Engineer: How does a small helical protein grip a site that mixes charged side chains, exposed backbone and hydrophobic patches? The target is 7,8-dihydroneopterin aldolase from Bacillales.

Target sequence: MDKIFVEGMRFYGYHGAYRAENELGQRFNADVVLEMDTRNAASTDELEDTVNYALVYSLAQEIIEGDAVQLVETLANRLADRLLEVFPPVQGVTVKVTKPDPPIHGHYNAVAVEVSRERRRNEH

Starting binder: GFKELYLKNPSELEEQLKKVKGKEPFKEQLDELKEIAEEQDELSEDVIRYAAFVFLMIFQILEEKEEETEELEEAKENVKKIHKRLVKKIAQQ

Analyst: It has to cover the hydrophobic patches while giving buried polar groups a partner. The target offers a helix running from Arg19 to Leu24, strands bearing Tyr12 and Arg27, and a loop from Pro100 to Asn109. All structures and outcomes here are computed, not measured. Each round alters the binder and is compared with the parent sequence, the best design so far.

Engineer: Take R49K. Binder Arg49, in helix 4, hydrogen-bonds to the target backbone at Pro100, Tyr108 and Asn109. What does lysine do?

Analyst: It ranks better and enters the parent sequence. Lys49 gives up the Tyr108 bond and sits near the target's positive Arg27, but forms a salt bridge with Asp101. The smaller charged tip may fit this spot more comfortably.

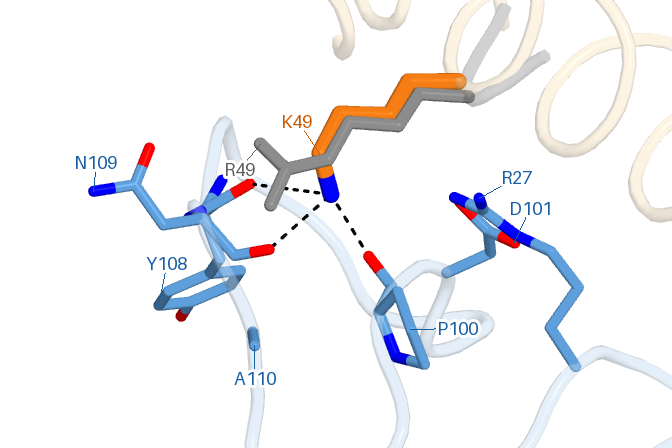
R49K near target Arg27, Pro100, Asp101 and Asn109, with the old side chain gray, the new one orange and target residues blue. Dashes in these pictures mark polar contacts in a single prediction; the discussion ignores those that don't recur across predictions.

Engineer: And P10L? This helix 2 proline rests against target Gly106 and His107.

Analyst: It ranks far worse, with no reliable placement of the binder, so Pro10 stays. Its compact, rigid ring probably shapes the helix where it meets the target loop.

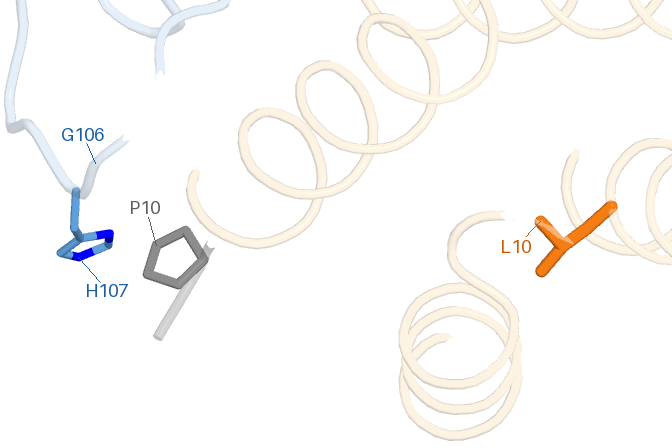
P10L overlaid on the parent's pose, beside target Gly106 and His107.

Engineer: What about F55H, where a helix 4 phenylalanine grazes target Leu24?

Analyst: The prediction is essentially unchanged, and the parent keeps Phe55. Histidine also just brushes Leu24, so this peripheral position seems to accept either ring.

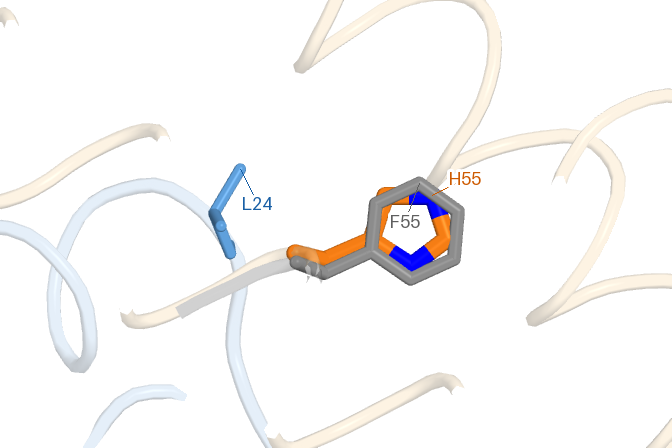
F55H beside target Leu24.

Engineer: Now A52T with H83Q. Ala52 touches target Asp101, while His83, in helix 5, contacts and hydrogen-bonds to Tyr12 and Leu24.

Analyst: The pair comes out ahead in the prediction, and both are kept. Thr52 still meets Asp101, and Gln83 retains the contact and backbone bond with Leu24. Binder Phe55 settles against Leu24, and Gln60 reaches target Tyr18 and Ala20. A closer fit is plausible, though neither substitution can be credited alone.

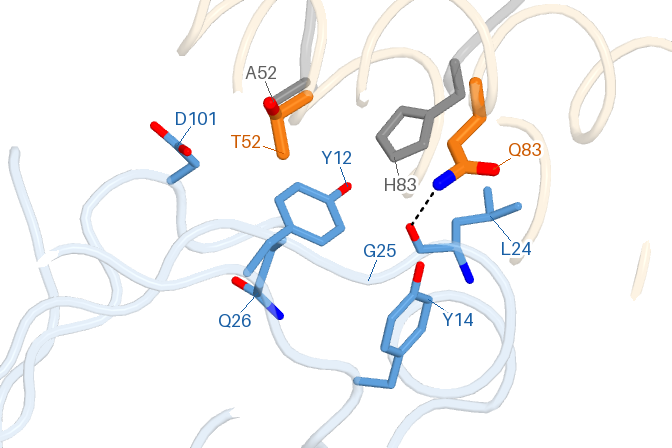
H83Q and A52T among target Tyr12, Leu24, Gln26 and Asp101.

Engineer: How do K49I, F59L and K80E fare? Lys49 binds the target loop, Phe59 covers target Ala20, Glu23 and Leu24, and Lys80 pairs with Glu23.

Analyst: Far worse in the ranking, and all are dropped. No dependable complex emerges. Removing the lysines forfeits their salt bridges and could leave acid facing acid at Glu23, but the blame cannot be divided.

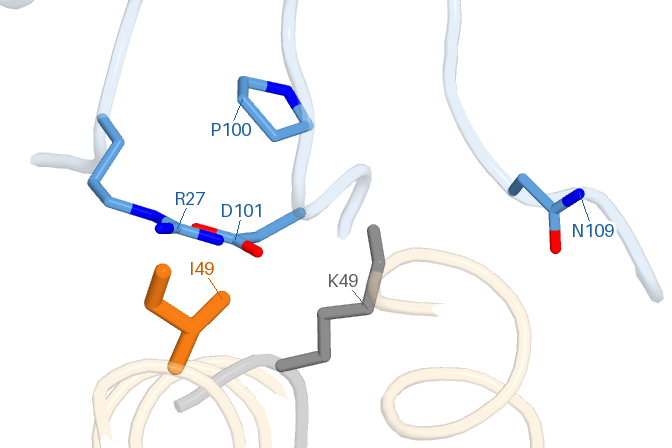
K49I overlaid on the parent's pose, near target Arg27, Pro100, Asp101 and Asn109.

Engineer: Consider E14Y and P25L. Glu14, in helix 2, skims target His105, and Pro25 lies in a loop outside the interface.

Analyst: Together they are expected to enhance affinity, so both carry forward. Tyr14 lies against His105, binder Ser11 bonds to that residue's backbone, and Met57 reaches target Pro103. Leu25 makes no lasting contact, so ring-to-ring packing is the likelier cause, though it is not isolated.

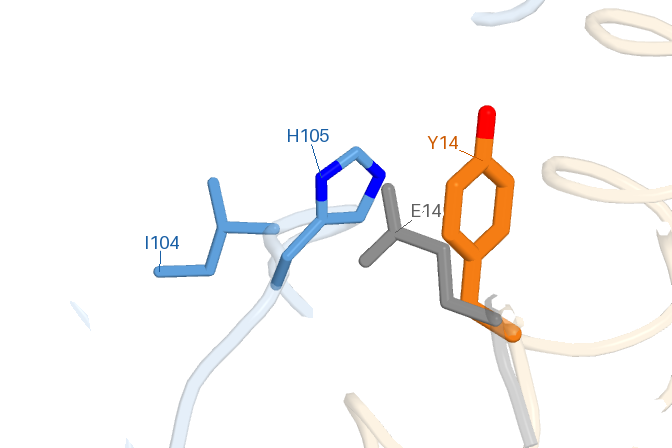
E14Y beside target Ile104 and His105.

Engineer: What of N9Q, Y14H and F53Q? Asn9 brushes target His107, Tyr14 covers His105, and Phe53 lightly meets Pro102 and Ile104.

Analyst: This set ranks worse and is discarded. Gln9 loses touch, although His14 hydrogen-bonds to His105 and Gln53 to the Pro102 backbone. Binder Ser11 and Met57 lose their recent backbone bond and Pro103 contact. The new polar bonds may not repay the lost aromatic surface.

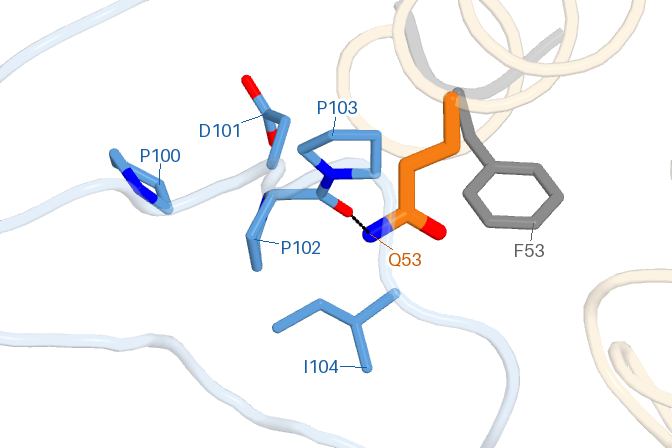
F53Q beside the target loop from Pro100 to Ile104.

Engineer: Suppose Y14H comes with I48Q and F59I. Tyr14 meets target His105, Ile48 leans on Arg27, and Phe59 lies across the target helix.

Analyst: The variant falls far behind in the prediction, with no trustworthy pose, and the parent stands. Reducing nonpolar contact at several separate patches may be too much at once.

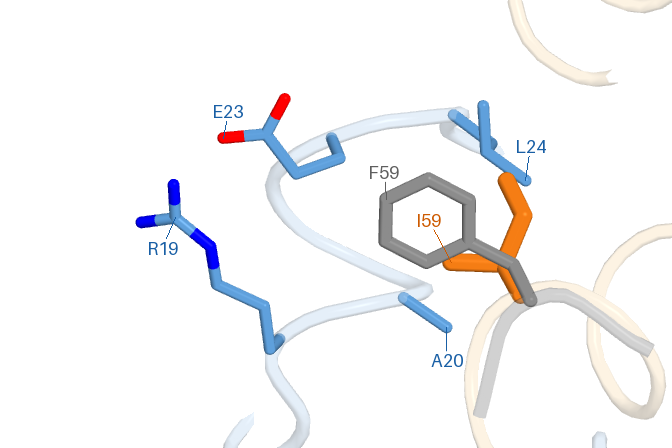
F59I overlaid on the parent's pose, facing target Arg19, Ala20, Glu23 and Leu24.

Engineer: And I48L with K80E? Ile48 contacts target Arg27, and Lys80, in helix 5, forms its salt bridge with Glu23.

Analyst: That ranks far worse, so neither is kept. Leu48 still reaches Arg27, but Glu80 leaves the interface and binder Gln60 loses its bond to Ala20. The charge reversal is the main suspect, since it replaces attraction to Glu23 with likely repulsion.

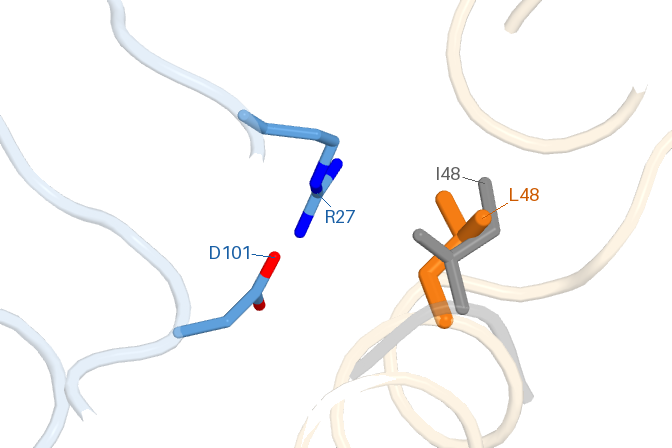
I48L near target Arg27 and Asp101.

Engineer: What follows from K3F, Y50F and F55L? Only Phe55 has a steady partner, target Leu24.

Analyst: A large drop in predicted affinity, and the parent is retained. Leu55 only grazes Leu24, and the new phenylalanines stay clear of the target. Contacts shift elsewhere, with binder Ile48 leaving Arg27. They do not explain so large a loss.

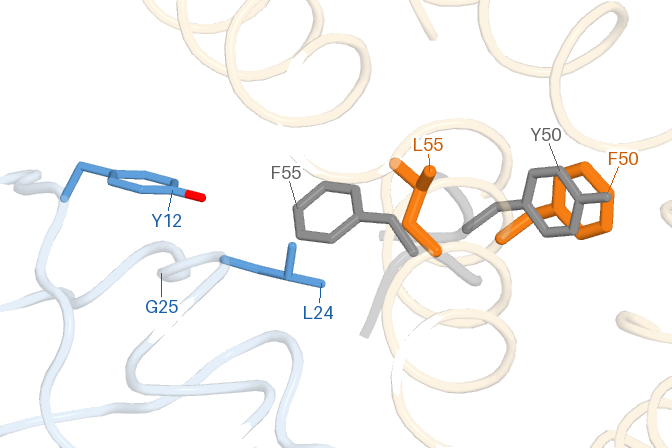
F55L and Y50F, with target Tyr12, Leu24 and Gly25.

Engineer: How about K49R with Q60R? Lys49 holds the target loop, while Gln60 touches Tyr18 and bonds to the Ala20 backbone.

Analyst: They rank worse and are set aside. Arg49 reproduces lysine's contacts, including the Asp101 salt bridge, while Arg60 moves its backbone bond to Pro103. Either could be responsible, but the result agrees with the earlier preference for lysine and suggests that the bridge alone does not explain it.

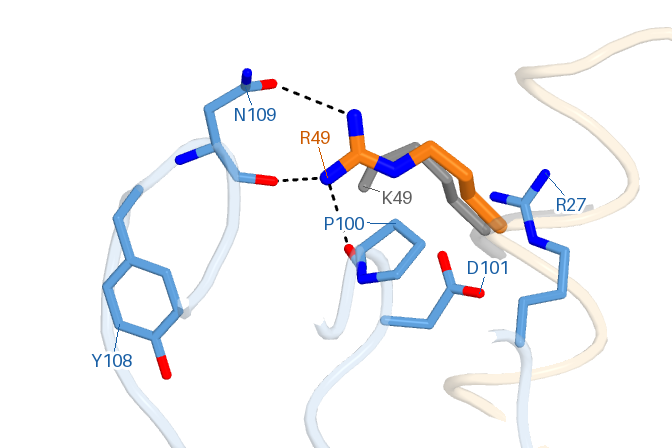
K49R among target Arg27, Pro100, Asp101, Tyr108 and Asn109.

Engineer: Take A37L, L56I and V79T. Ala37 is off the interface in helix 3, Leu56 touches target Ala20, Leu24 and Pro103, and Val79 skims Leu24.

Analyst: These come out ahead in the prediction and join the parent sequence. Of those partners Ile56 keeps only Pro103, and neither Leu37 nor Thr79 engages the target. However, binder Tyr6 and Leu7 now make backbone hydrogen bonds with His107. The benefit may come indirectly, from a repositioning of helix 1.

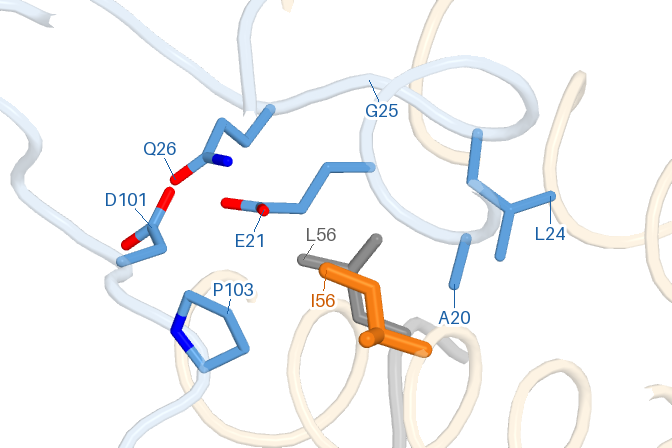
L56I among target Ala20, Glu21, Leu24 and Pro103.

Engineer: Now E45N, F59M and E63L, all in helix 4. Glu45 and Glu63 form salt bridges with target Arg27 and Arg19, and Phe59 covers Ala20, Glu23 and Leu24.

Analyst: The combination ranks better, and all three carry forward. Asn45 hydrogen-bonds to Arg27, Met59 covers Ala20 and Leu24, and Leu63 lies against Arg19 and Ala20. Exposed salt bridges often gain little over contact with water, so nonpolar packing along the target helix may be worth more.

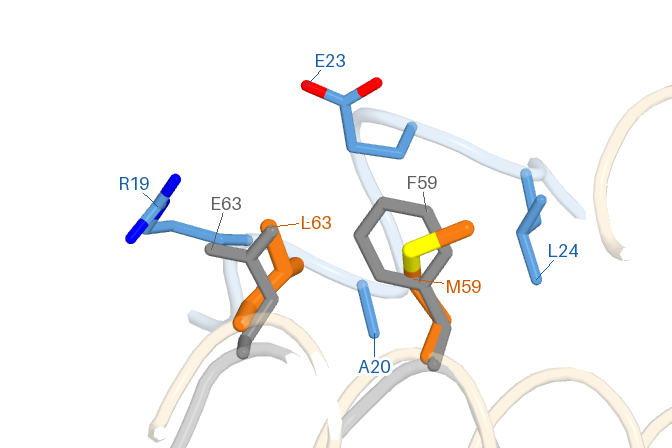
F59M and E63L facing target Arg19, Ala20, Glu23 and Leu24.

Engineer: What happens with N45Q, F55T and Q93R? Asn45 bonds to target Arg27, while Phe55 and the terminal Gln93 now make glancing contact with Leu24 and Arg10.

Analyst: They are expected to reduce affinity sharply, so the parent stays. Gln45 and Arg93 disengage, and Thr55 remains peripheral. Binder Ile48 also leaves Arg27, and Gln83 loses its bonds to Tyr12 and Leu24. That spread of losses suggests a shifted interface.

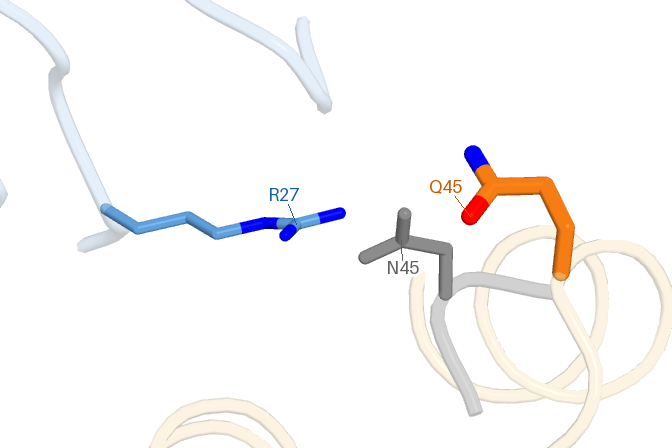
N45Q beside target Arg27.

Engineer: And Y14W, T52K and F53Y? Both aromatics currently contact target His105, and Thr52 touches Asp101.

Analyst: Behind in the prediction, and not adopted. Trp14 still meets His105, Tyr53 bonds to it, and Lys52 bonds to Tyr12 and the backbone of Leu24 and Gly25. Yet binder Ser11 loses its His105 bond and Ile56 leaves Pro103. The larger side chains may displace better contacts.

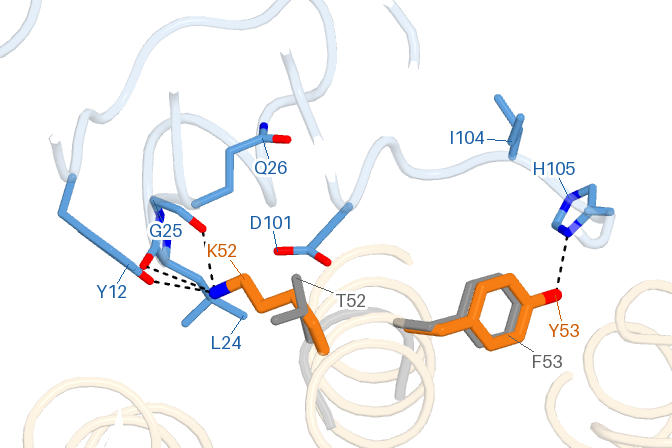
T52K and F53Y with target Tyr12, Leu24, Gly25, Asp101 and His105.

Engineer: Consider I56K and L63E. Ile56 sits against target Pro103, and Leu63 against Arg19 and Ala20.

Analyst: The pair ranks far worse and is rejected. Lys56 bonds to Gln26 and the Asp101 backbone instead of covering Pro103. Glu63 touches Arg19 but lies near the negative Glu23. Burying one charge and placing another near its like are both plausible costs.

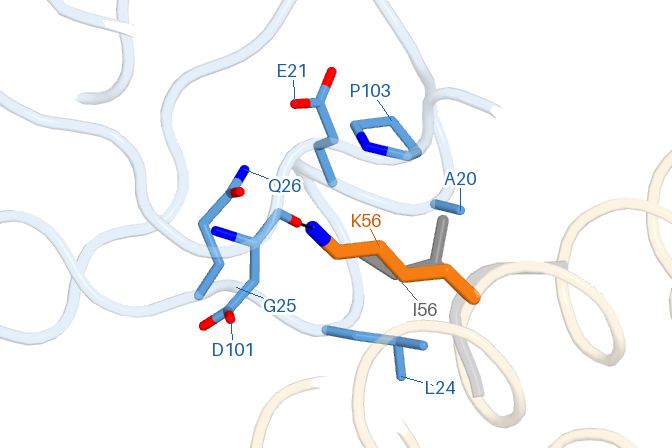
I56K among target Leu24, Gln26, Asp101 and Pro103.

Engineer: What about K49F with Q93S? Lys49 has its backbone bonds and Asp101 bridge, while Gln93 just brushes target Arg10.

Analyst: Predicted affinity falls, and both are dropped. Phe49 lies along Pro100 to Pro102 without polar bonds, Ser93 finds no partner, and binder Tyr6 leaves His107. A ring probably cannot replace a hydrogen-bond donor beside these backbone carbonyls.

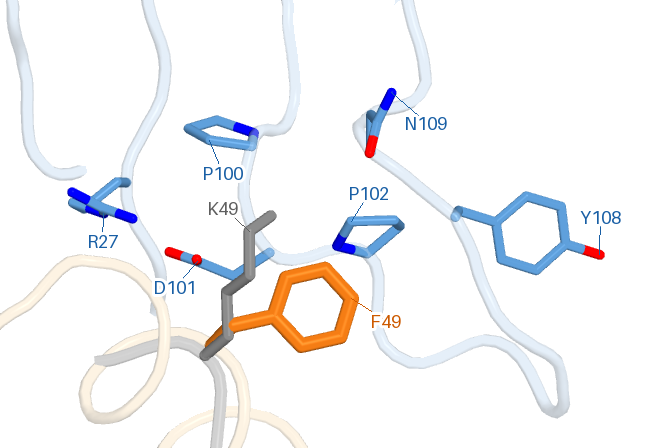
K49F near target Arg27, Pro100, Asp101, Pro102 and Asn109.

Engineer: And I48K with I56S? The isoleucines contact target Arg27 and Pro103, respectively.

Analyst: This ranks far worse, leaving the parent unchanged. Lys48 still touches Arg27 but brings a like charge, while Ser56 scarcely reaches Ala20, Leu24 and Pro103. Repulsion and an underfilled hydrophobic patch could both contribute.

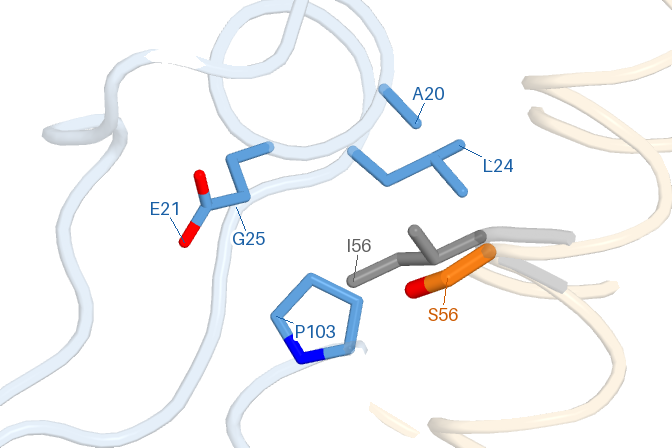
I56S among target Ala20, Leu24 and Pro103.

Engineer: Which design is best overall, and what does this target want?

Analyst: The design from round 13 ranks far better than the start and has a confidently modelled interface. It carries E14Y, P25L, A37L, E45N, R49K, A52T, L56I, F59M, E63L, V79T and H83Q.

Final binder: GFKELYLKNPSELYEQLKKVKGKELFKEQLDELKEILEEQDELSNDVIKYATFVFIMIMQILLEKEEETEELEEAKENTKKIQKRLVKKIAQQ

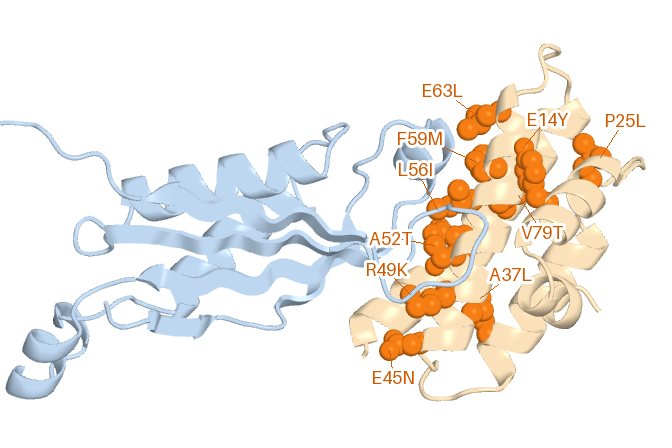
The whole final complex, with the target pale blue, the binder pale orange and side chains that differ from the start as orange spheres.

Analyst: The predictions favor binder Lys49 against the target's Asp101 and loop backbone, and Pro10 beside Gly106 and His107. Those preferences come from single substitutions, and the rest are inferred from combinations and contacts. Target His105 suits aromatic neighbors, Tyr14 and Phe53, while His107 takes backbone bonds from helix 1. Helix 4 does best with nonpolar side chains: Ile48 against Arg27, Ile56 against Pro103, and Met59 and Leu63 along the target helix. Compact polar residues fit at Asn45 and Thr52, while helix 5 supplies Lys80 for Glu23 and Gln83 for Tyr12 and Leu24.

The predictions argue against losing Pro10, making position 49 hydrophobic, putting charged or small polar residues at 48 or 56, and placing an acid opposite Glu23. Extra hydrogen bonds are not favored when they come at the cost of existing packing.